Sequence changes in a nanobody designed against a TfoX N-terminal domain-containing protein

The target was a TfoX N-terminal domain-containing protein from Acidihalobacter.

Target sequence: MAKPHPDSEFVAYVLELMQPLGPVRARRMFGGHGLFLDDRMFALIVHGTLYLKTDDQNRKAFERHGLPPFSYTARNRVVSIAYHQAPEDSLEDADAMRAWAQSARAASLRAAR

Starting nanobody, numbered sequentially along the chain: QVQLQESGGGLVQAGGSLRLSCTVSGRTDNTILMGWFRQAAGKGREFVAAMNRSGSKTYHTDSVKGRFTISKDSAKNTMYLQMNSLKPEDTAVYYCAHLYLEDDDGILPLKYNWGQGTQVTVSS

This is the structural model for those sequences.
């Protein structure tokens, strides 16, 4: 029987917290999990940290809270993607999570246009 | 397959306490969280609290933090929800649940096994 990924408990908790958005599903990606609604990724979990999709419309709210983008180093380059760390209080308050996750879902939907 | 049986519900006055129990039988390697949910009349089922397999990490919805405590007794295969400072808005059917991630060709939807529920009624 395969051993659960180290983040599985956090993934399950985040998925439960996000249920007001609809049937959010996780997918294993690299060393983490992508979170999907309607086959569109809007969030990412890596090493126990939740990141939410951003774009030009919602990024400033994350920046005002000091929430950095997910970045990694690949062959001497820092690569950032448009996913910013979720605020800590969103992990403790279902209403806060709903607001921040809906902002990420909106950004994901805009990207599809 | 996991089987879940709740007990400990009842009628209590506001400010009072109750302890719910959930006896768990069966085993699965895919158990991620055990939790408590509740459903008030005419409402959807809502999350109350959860804990991991070891009981070392717990989660509580904001409206019950400081009042409700999830715990377990591994020797008895029993999970508990200690409910203190009860309010009328806590009136609901309480369900224990087994939460797991089903691996469906790389897609991991969150899945639930539910108990039968136990009624908690908090009067003013």
């Amino acid at each position: 029987m395969a051993k659960p990924h180290p983040d599985s408990e956090f993934v399950a908790y985040v998925l439960e917290l996000m249920q007001p958005l609809g049937p959010v599903r996780a997918r294993r990606m690299f060393g983490g999990h992508g979170l999907f609604l309607d086959d569109r990724m809007f969030a990412l979990i890596v090493h126990g940290t939740l990141y939410l999709k951003t774009d030009d419309q919602n990024r400033k709210a994350f920046e005002r809270h000091g929430l950095p983008p997910f970045s990694y180093t690949a062959r001497n380059r820092v690569v950032s993607i448009a996913y910013h760390q979720a605020p800590e209080d969103s992990l403790e308050d279902a209403d806060a999570m709903r607001a921040w996750a809906q902002s990420a879902r909106a950004a994901s939907l805009r990207a599809a246009r | 397959q996991v089987q879940l049986q709740e007990s400990g519900g009842g009628l209590v006055q506001a400010g009072g306490s109750l302890r719910l129990s959930c006896t768990v039988s069966g085993r699965t390697d895919n158990t991620i969280l055990m939790g408590w949910f509740r459903q008030a009349a005419g409402k959807g089922r809502e999350f109350v609290a959860a804990m991991n397999r070891s009981g070392s990490k717990t989660y509580h919805t904001d409206s019950v933090k400081g009042r409700f405590t999830i715990s377990k007794d591994s020797a008895k295969n029993t999970m508990y929800l200690q409910m203190n400072s009860l309010k009328p808005e806590d009136t609901a059917v309480y369900y224990c649940a087994h939460l797991y991630l089903e691996d469906d060709d790389g897609i991991l939807p969150l899945k639930y096994n539910w108990g039968q529920g136990t009624q908690v009624t908090v009067s003013s």

All structures and binding effects described here were predicted by computation, and none was measured in a laboratory.

Step 1 combined I32Y in the binder's CDR1 with Y59S in CDR2. I32 had rested against target P4, S8, E9 and A12, and Y59 against target Y13. The pair underperformed the starting design in silico by a wide margin. No reliable binding pose emerged. Tyrosine may have crowded the target helix, or serine may have left Y13 uncovered, but the effects could not be separated.

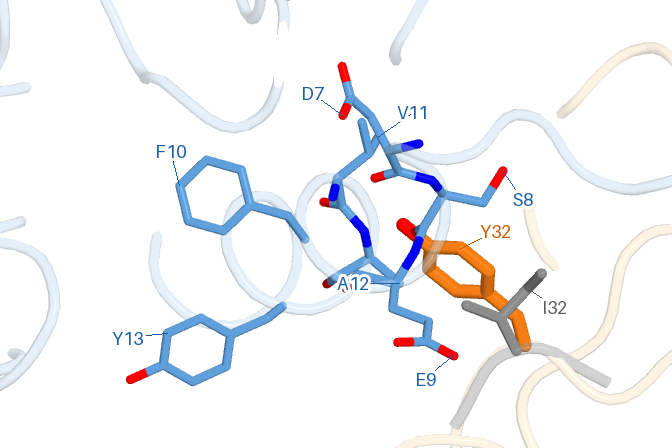
I32Y overlaid on the earlier pose near target S8, E9 and A12, with the old side chain gray, the new one orange and target residues blue. Throughout, dashed lines are the polar contacts of just the one model drawn; the text follows the consensus of the predictions, so the two can differ.

Step 2 made L108Y and Y112R in CDR3. Binder L108 had formed a backbone-to-backbone hydrogen bond with target A26 and touched A26 and R28, while Y112 had packed against and hydrogen-bonded to target E16. The result was a large predicted loss, and the complex could not be modelled with confidence. Arginine could in principle pair with E16, but it may have been a poor substitute for the ring, or tyrosine may have been too bulky at 108.

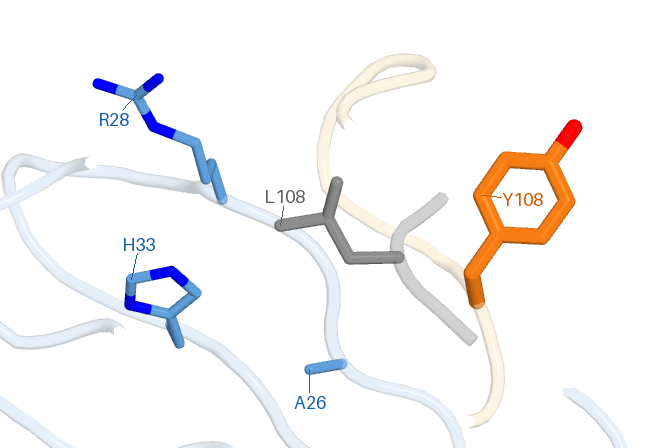
L108Y beside target A26, R28 and H33.

Step 3 paired I107A with Y112N. In the binder's CDR3, I107 had lain against target R25 and R27 on a strand, and Y112 had bonded to E16 on the helix. This variant strongly underperformed in silico, with no dependable placement on the target. Both replacements were smaller, so either could have withdrawn packing that held the loop in place.

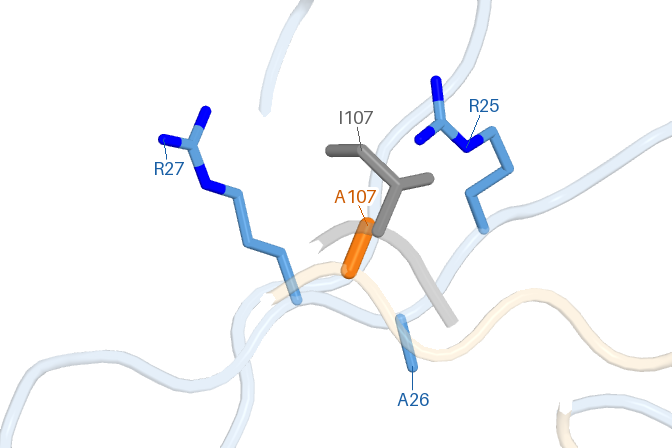
I107A near target R25, A26 and R27.

Step 4 introduced L99R at a CDR3 position that had no consistent contact with the target. A large predicted loss followed, and the binding pose became uncertain. The contacts did not explain this, although the leucine may have supported the binder's own loop.

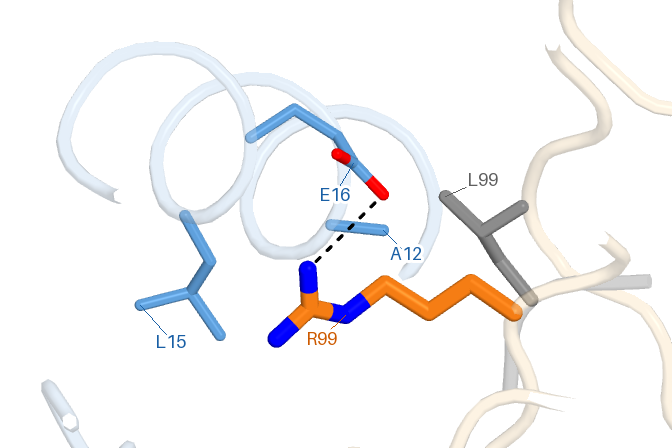
L99R near target A12, L15 and E16.

In step 5, the binder received L108G and L110I. L108 had held target A26 through its backbone and side chain and touched R28, and L110 had sat against target A12, L15 and E16. The variant fell far short of the starting design in silico and yielded no trustworthy pose. Glycine may have made the loop too flexible, or isoleucine, which branches close to the backbone, may have fitted the helix poorly.

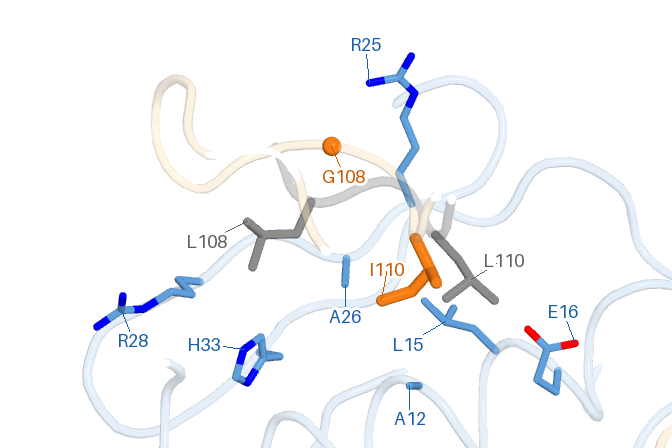
L108G and L110I with target A12, L15, E16, A26 and R28.

Step 6 tested L33M in CDR1, where the binder's leucine had contacted target A12 and Y13. The predicted loss was large, and no convincing complex was obtained. Methionine is also hydrophobic but is longer and more flexible, which suggested that this site depended on shape as well as nonpolar character.

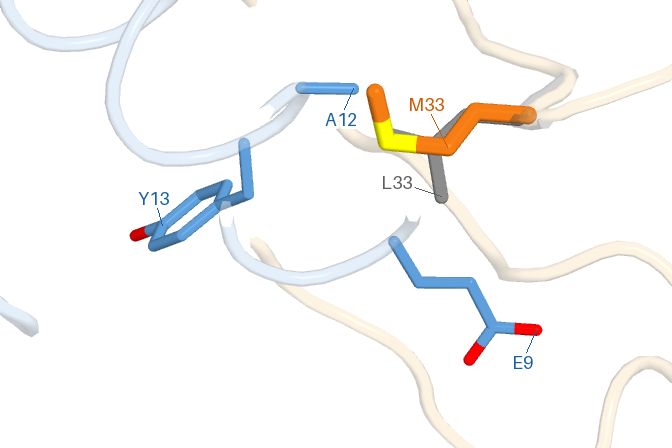
L33M overlaid on the earlier pose near target E9, A12 and Y13.

Step 7 made Y59W in CDR2, replacing the binder tyrosine that had packed against target Y13. It outperformed the starting design in silico and became the best design so far. W59 kept the Y13 contact, while binder I107 lost touch with target R27. The broader indole ring may have covered Y13 better, although it gained no new partner.

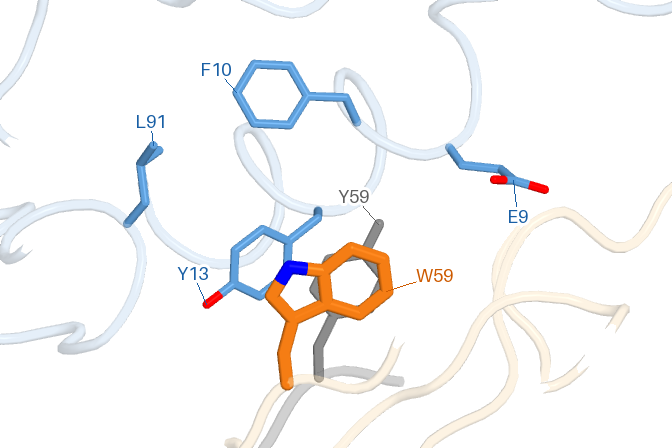
Y59W among target E9, F10, Y13 and L91.

Step 8 changed the same binder position with W59D, replacing the ring that lay against target Y13. Relative to the best design so far, this was a large predicted loss, with no well-defined pose. Aspartate offers little surface to an aromatic neighbor, and its charge probably suited a region containing target E9 and E92 poorly.

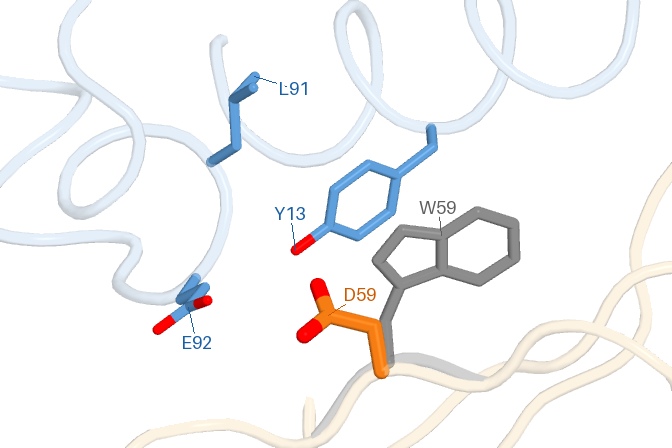
W59D overlaid on the earlier pose near target Y13, L91 and E92.

Step 9 combined L101F and L110W in CDR3. Binder L101 had touched target S8 and V11, and L110 had touched A12, L15 and E16 farther along the same helix. The pair underperformed heavily in silico and could not be placed reliably. One or both aromatic rings may have been too large for the space against the helix.

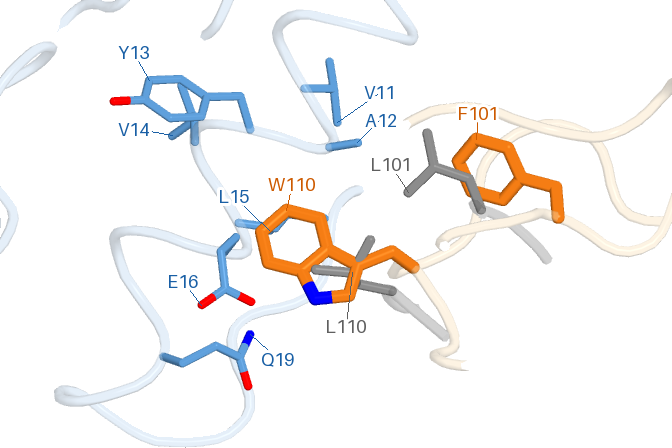
L101F and L110W overlaid on the earlier pose near target V11, A12, L15 and E16.

Step 10 brought together N52K in CDR2 and G106D in CDR3. Binder N52 had packed against and hydrogen-bonded to target E9, whereas G106 had only grazed target A26, R27 and R28. Again the predicted loss was large and the pose unresolved. Each new charge was opposite to that of nearby target residues, but lysine may have been too long to replace the asparagine, or the loop may have needed glycine's backbone freedom.

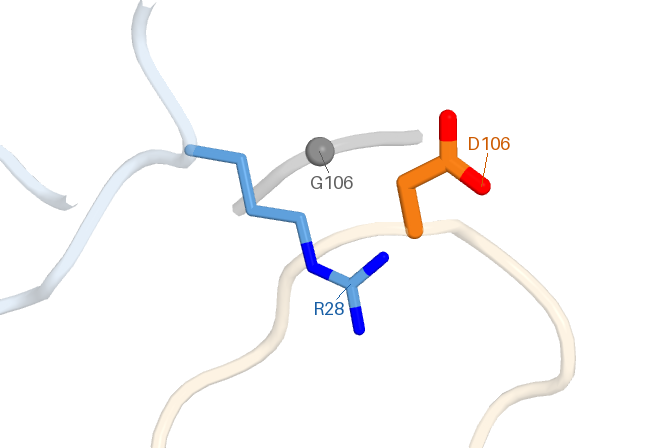
G106D overlaid on the earlier pose near target R28.

Step 11 tested L99I, at a binder leucine that now made marginal contact with target E16. The change greatly underperformed the best design so far in silico, leaving no credible binding pose. So faint a contact did not account for the result. Because neither arginine nor isoleucine was tolerated, leucine's particular shape may have helped to organize CDR3.

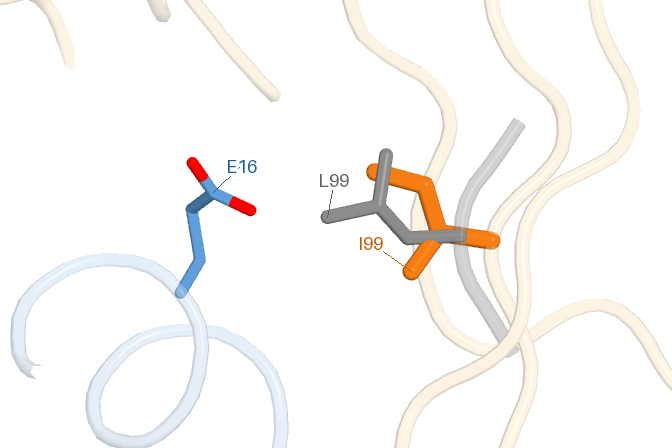
L99I near target E16.

Step 12 introduced I107W in CDR3, where the binder's isoleucine was by then touching only target R25. This produced a large predicted gain, and the design carrying W59 and W107 became the best so far. W107 packed against target R25, R27 and F36. A broad ring can lie along arginine side chains and interact favorably with their positive charge, and this, together with its reach to F36, probably explained the gain.

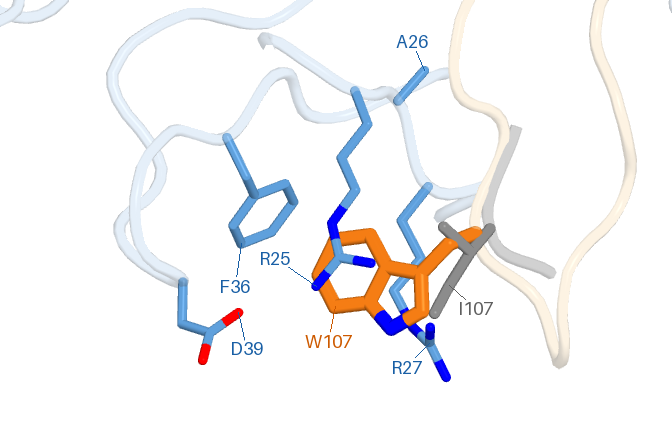
I107W with target R25, R27 and F36.

Step 13 made the neighboring change L108I. The binder's leucine had shared a backbone hydrogen bond with target A26 and packed against A26 and R28. The variant underperformed in silico and was not kept. I108 preserved both interactions with A26 but no longer reached R28, while binder L101 picked up target A12. Isoleucine's different branching may have cost useful packing along the strand.

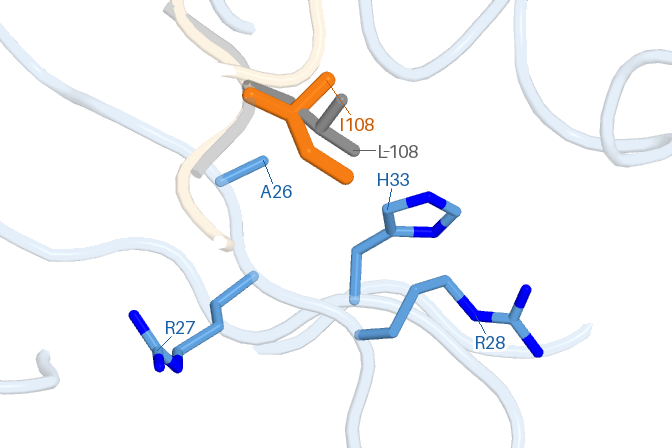
L108I beside target A26, R27, R28 and H33.

Step 14 tested L33Y in CDR1. In the best design so far, binder L33 lay against target E9, A12 and Y13. A large predicted loss resulted, and the modelled complex was unreliable. Like methionine, tyrosine extends farther than leucine and may not have fitted this close to the helix.

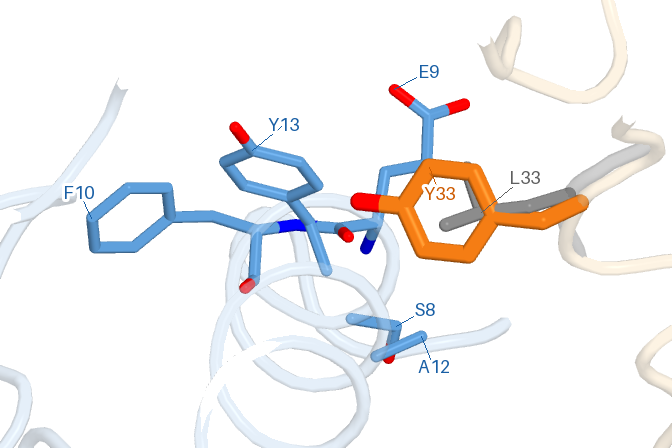
L33Y overlaid on the earlier pose near target E9, A12 and Y13.

Step 15 made W107T, replacing the binder tryptophan that spanned target R25, R27 and F36. It underperformed in silico by a wide margin. T107 touched and hydrogen-bonded to R25 but reached neither R27 nor F36. Binder D104 also formed a salt bridge with R25, and binder P109 packed against that arginine. These additions apparently could not compensate for the ring, perhaps because exposed polar interactions compete with water.

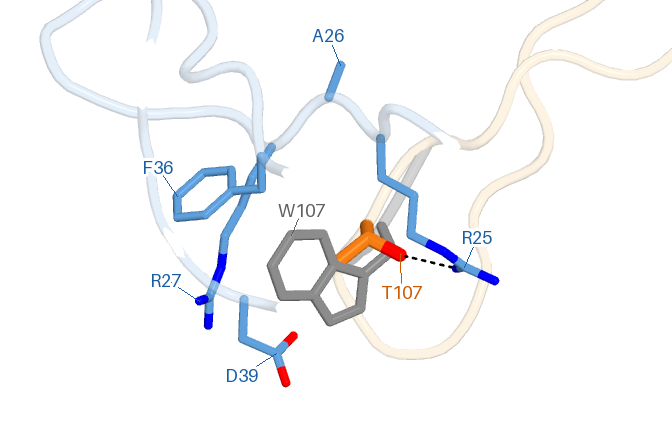
W107T with target R25, R27 and F36.

Step 16 placed L110P in CDR3, at the binder leucine that covered target A12, L15 and E16. The predicted loss was large, with no pose that could be trusted. Proline has a shorter reach and restricts the backbone, so it probably removed packing against the helix and may have distorted the loop.

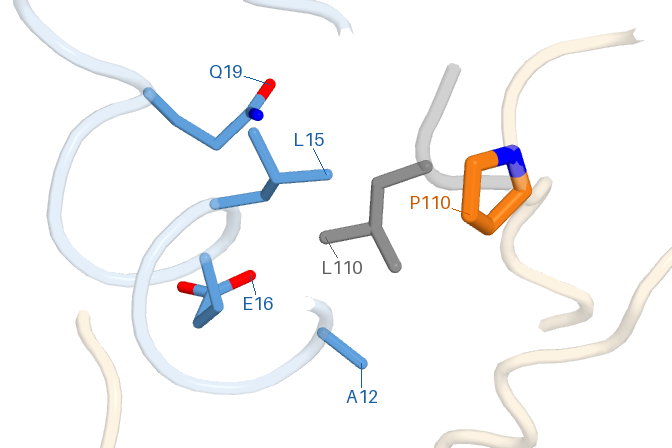
L110P overlaid on the earlier pose near target A12, L15, E16 and Q19.

Step 17 combined L108I with P109T. Binder L108 had bonded to the backbone of target A26 and touched A26 and R28, while P109 had only brushed target R25. The pair outperformed the best design so far in silico, and both changes were carried forward. I108 kept its A26 interactions without R28, and T109 packed against R25. Binder D105 gained a backbone hydrogen bond to target R27, and L101 reached target A12. Since L108I alone had been a predicted loss, P109T evidently made the difference in this background, perhaps by letting the loop settle against the strand.

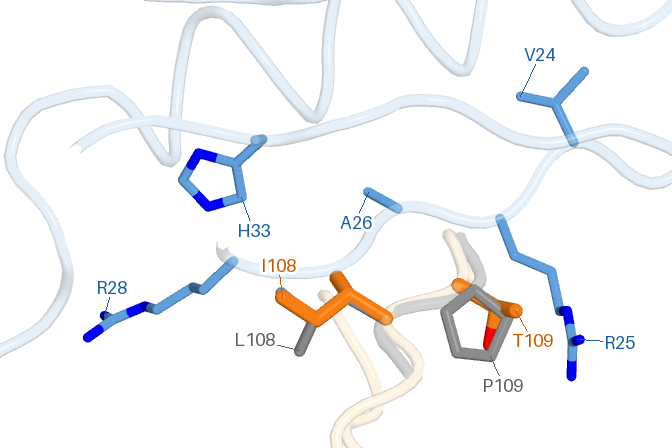
L108I and P109T with target R25, A26 and R28.

Step 18 tested W59Y, returning the binder tryptophan that contacted target Y13 to the original tyrosine. The variant performed about equally in silico, and W59 was retained. Y59 still packed against Y13, although binder L33 lost its contact with target E9. Either ring apparently served once CDR3 had changed, so the earlier advantage of tryptophan may have depended on the rest of the design.

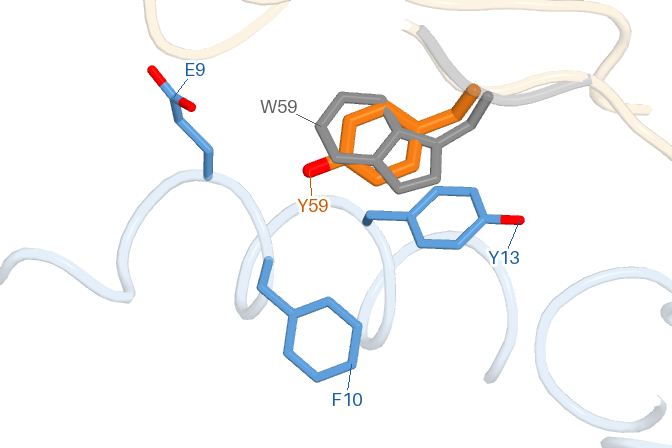
W59Y near target E9, F10 and Y13.

Step 19 made I32V and L33A in CDR1. Binder I32 had touched target S8, E9 and A12, and L33 had touched E9, A12 and Y13. Together they gave a large predicted loss. V32 kept S8 and A12 but lost E9, and A33 made no lasting contact. Binder R53 gained a backbone hydrogen bond to E9, but in the framework F47 lost target Y13 and D62 lost a backbone hydrogen bond with target E92. Shortening the side chains probably loosened the fit along the helix, although neither change was tested alone.

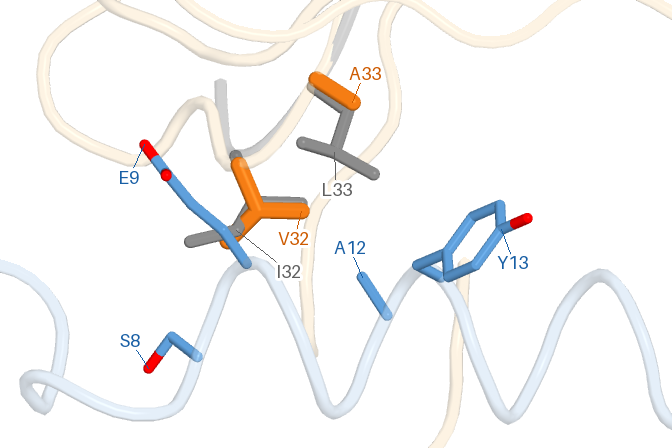
I32V and L33A with target S8, E9, A12 and Y13.

The best design overall came from step 17 and carried Y59W, I107W, L108I and P109T. It far outperformed the starting nanobody in silico, and its interface was predicted with confidence.

Final sequence: QVQLQESGGGLVQAGGSLRLSCTVSGRTDNTILMGWFRQAAGKGREFVAAMNRSGSKTWHTDSVKGRFTISKDSAKNTMYLQMNSLKPEDTAVYYCAHLYLEDDDGWITLKYNWGQGTQVTVSS

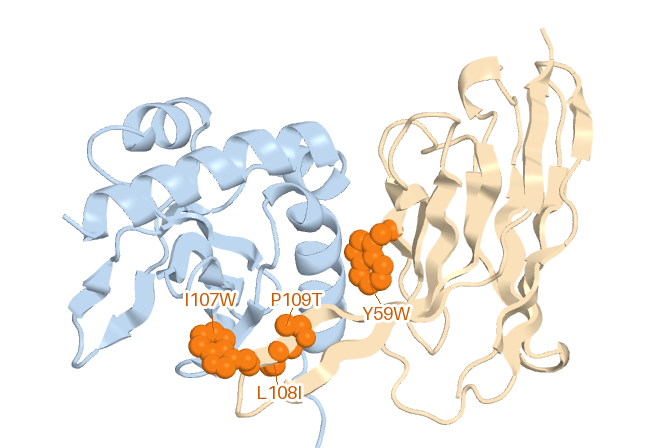
The final complex, with the target pale blue, the binder pale orange and the side chains that differ from the start shown as orange spheres.

The predictions favored a binder that covered both the target helix from S8 to E16 and the strand around R25 to R27. Against the helix, they favored closely fitting aliphatic side chains at binder I32, L33, L101 and L110, and an aromatic ring, tryptophan or tyrosine, at 59 against target Y13. The best design also kept hydrogen bonds from binder N52 to target E9 and from Y112 to E16, although these positions were changed only in pairs. In its framework, F37 and F47 packed against the helix, and K65 formed a salt bridge with target E92.

On the strand, the clearest preference was for tryptophan at binder 107, spanning target R25, R27 and F36. The backbone hydrogen bond between binder 108 and target A26 persisted with leucine or isoleucine, but isoleucine was favored only alongside T109.

The predictions disfavored small or polar replacements for the rings at binder 59 and 107, proline at 110, and even conservative changes at L33 and L99, although L99 scarcely met the target. Variants that added charges to complement the target were also predicted losses, so preserving fit appeared a safer guide than matching charge.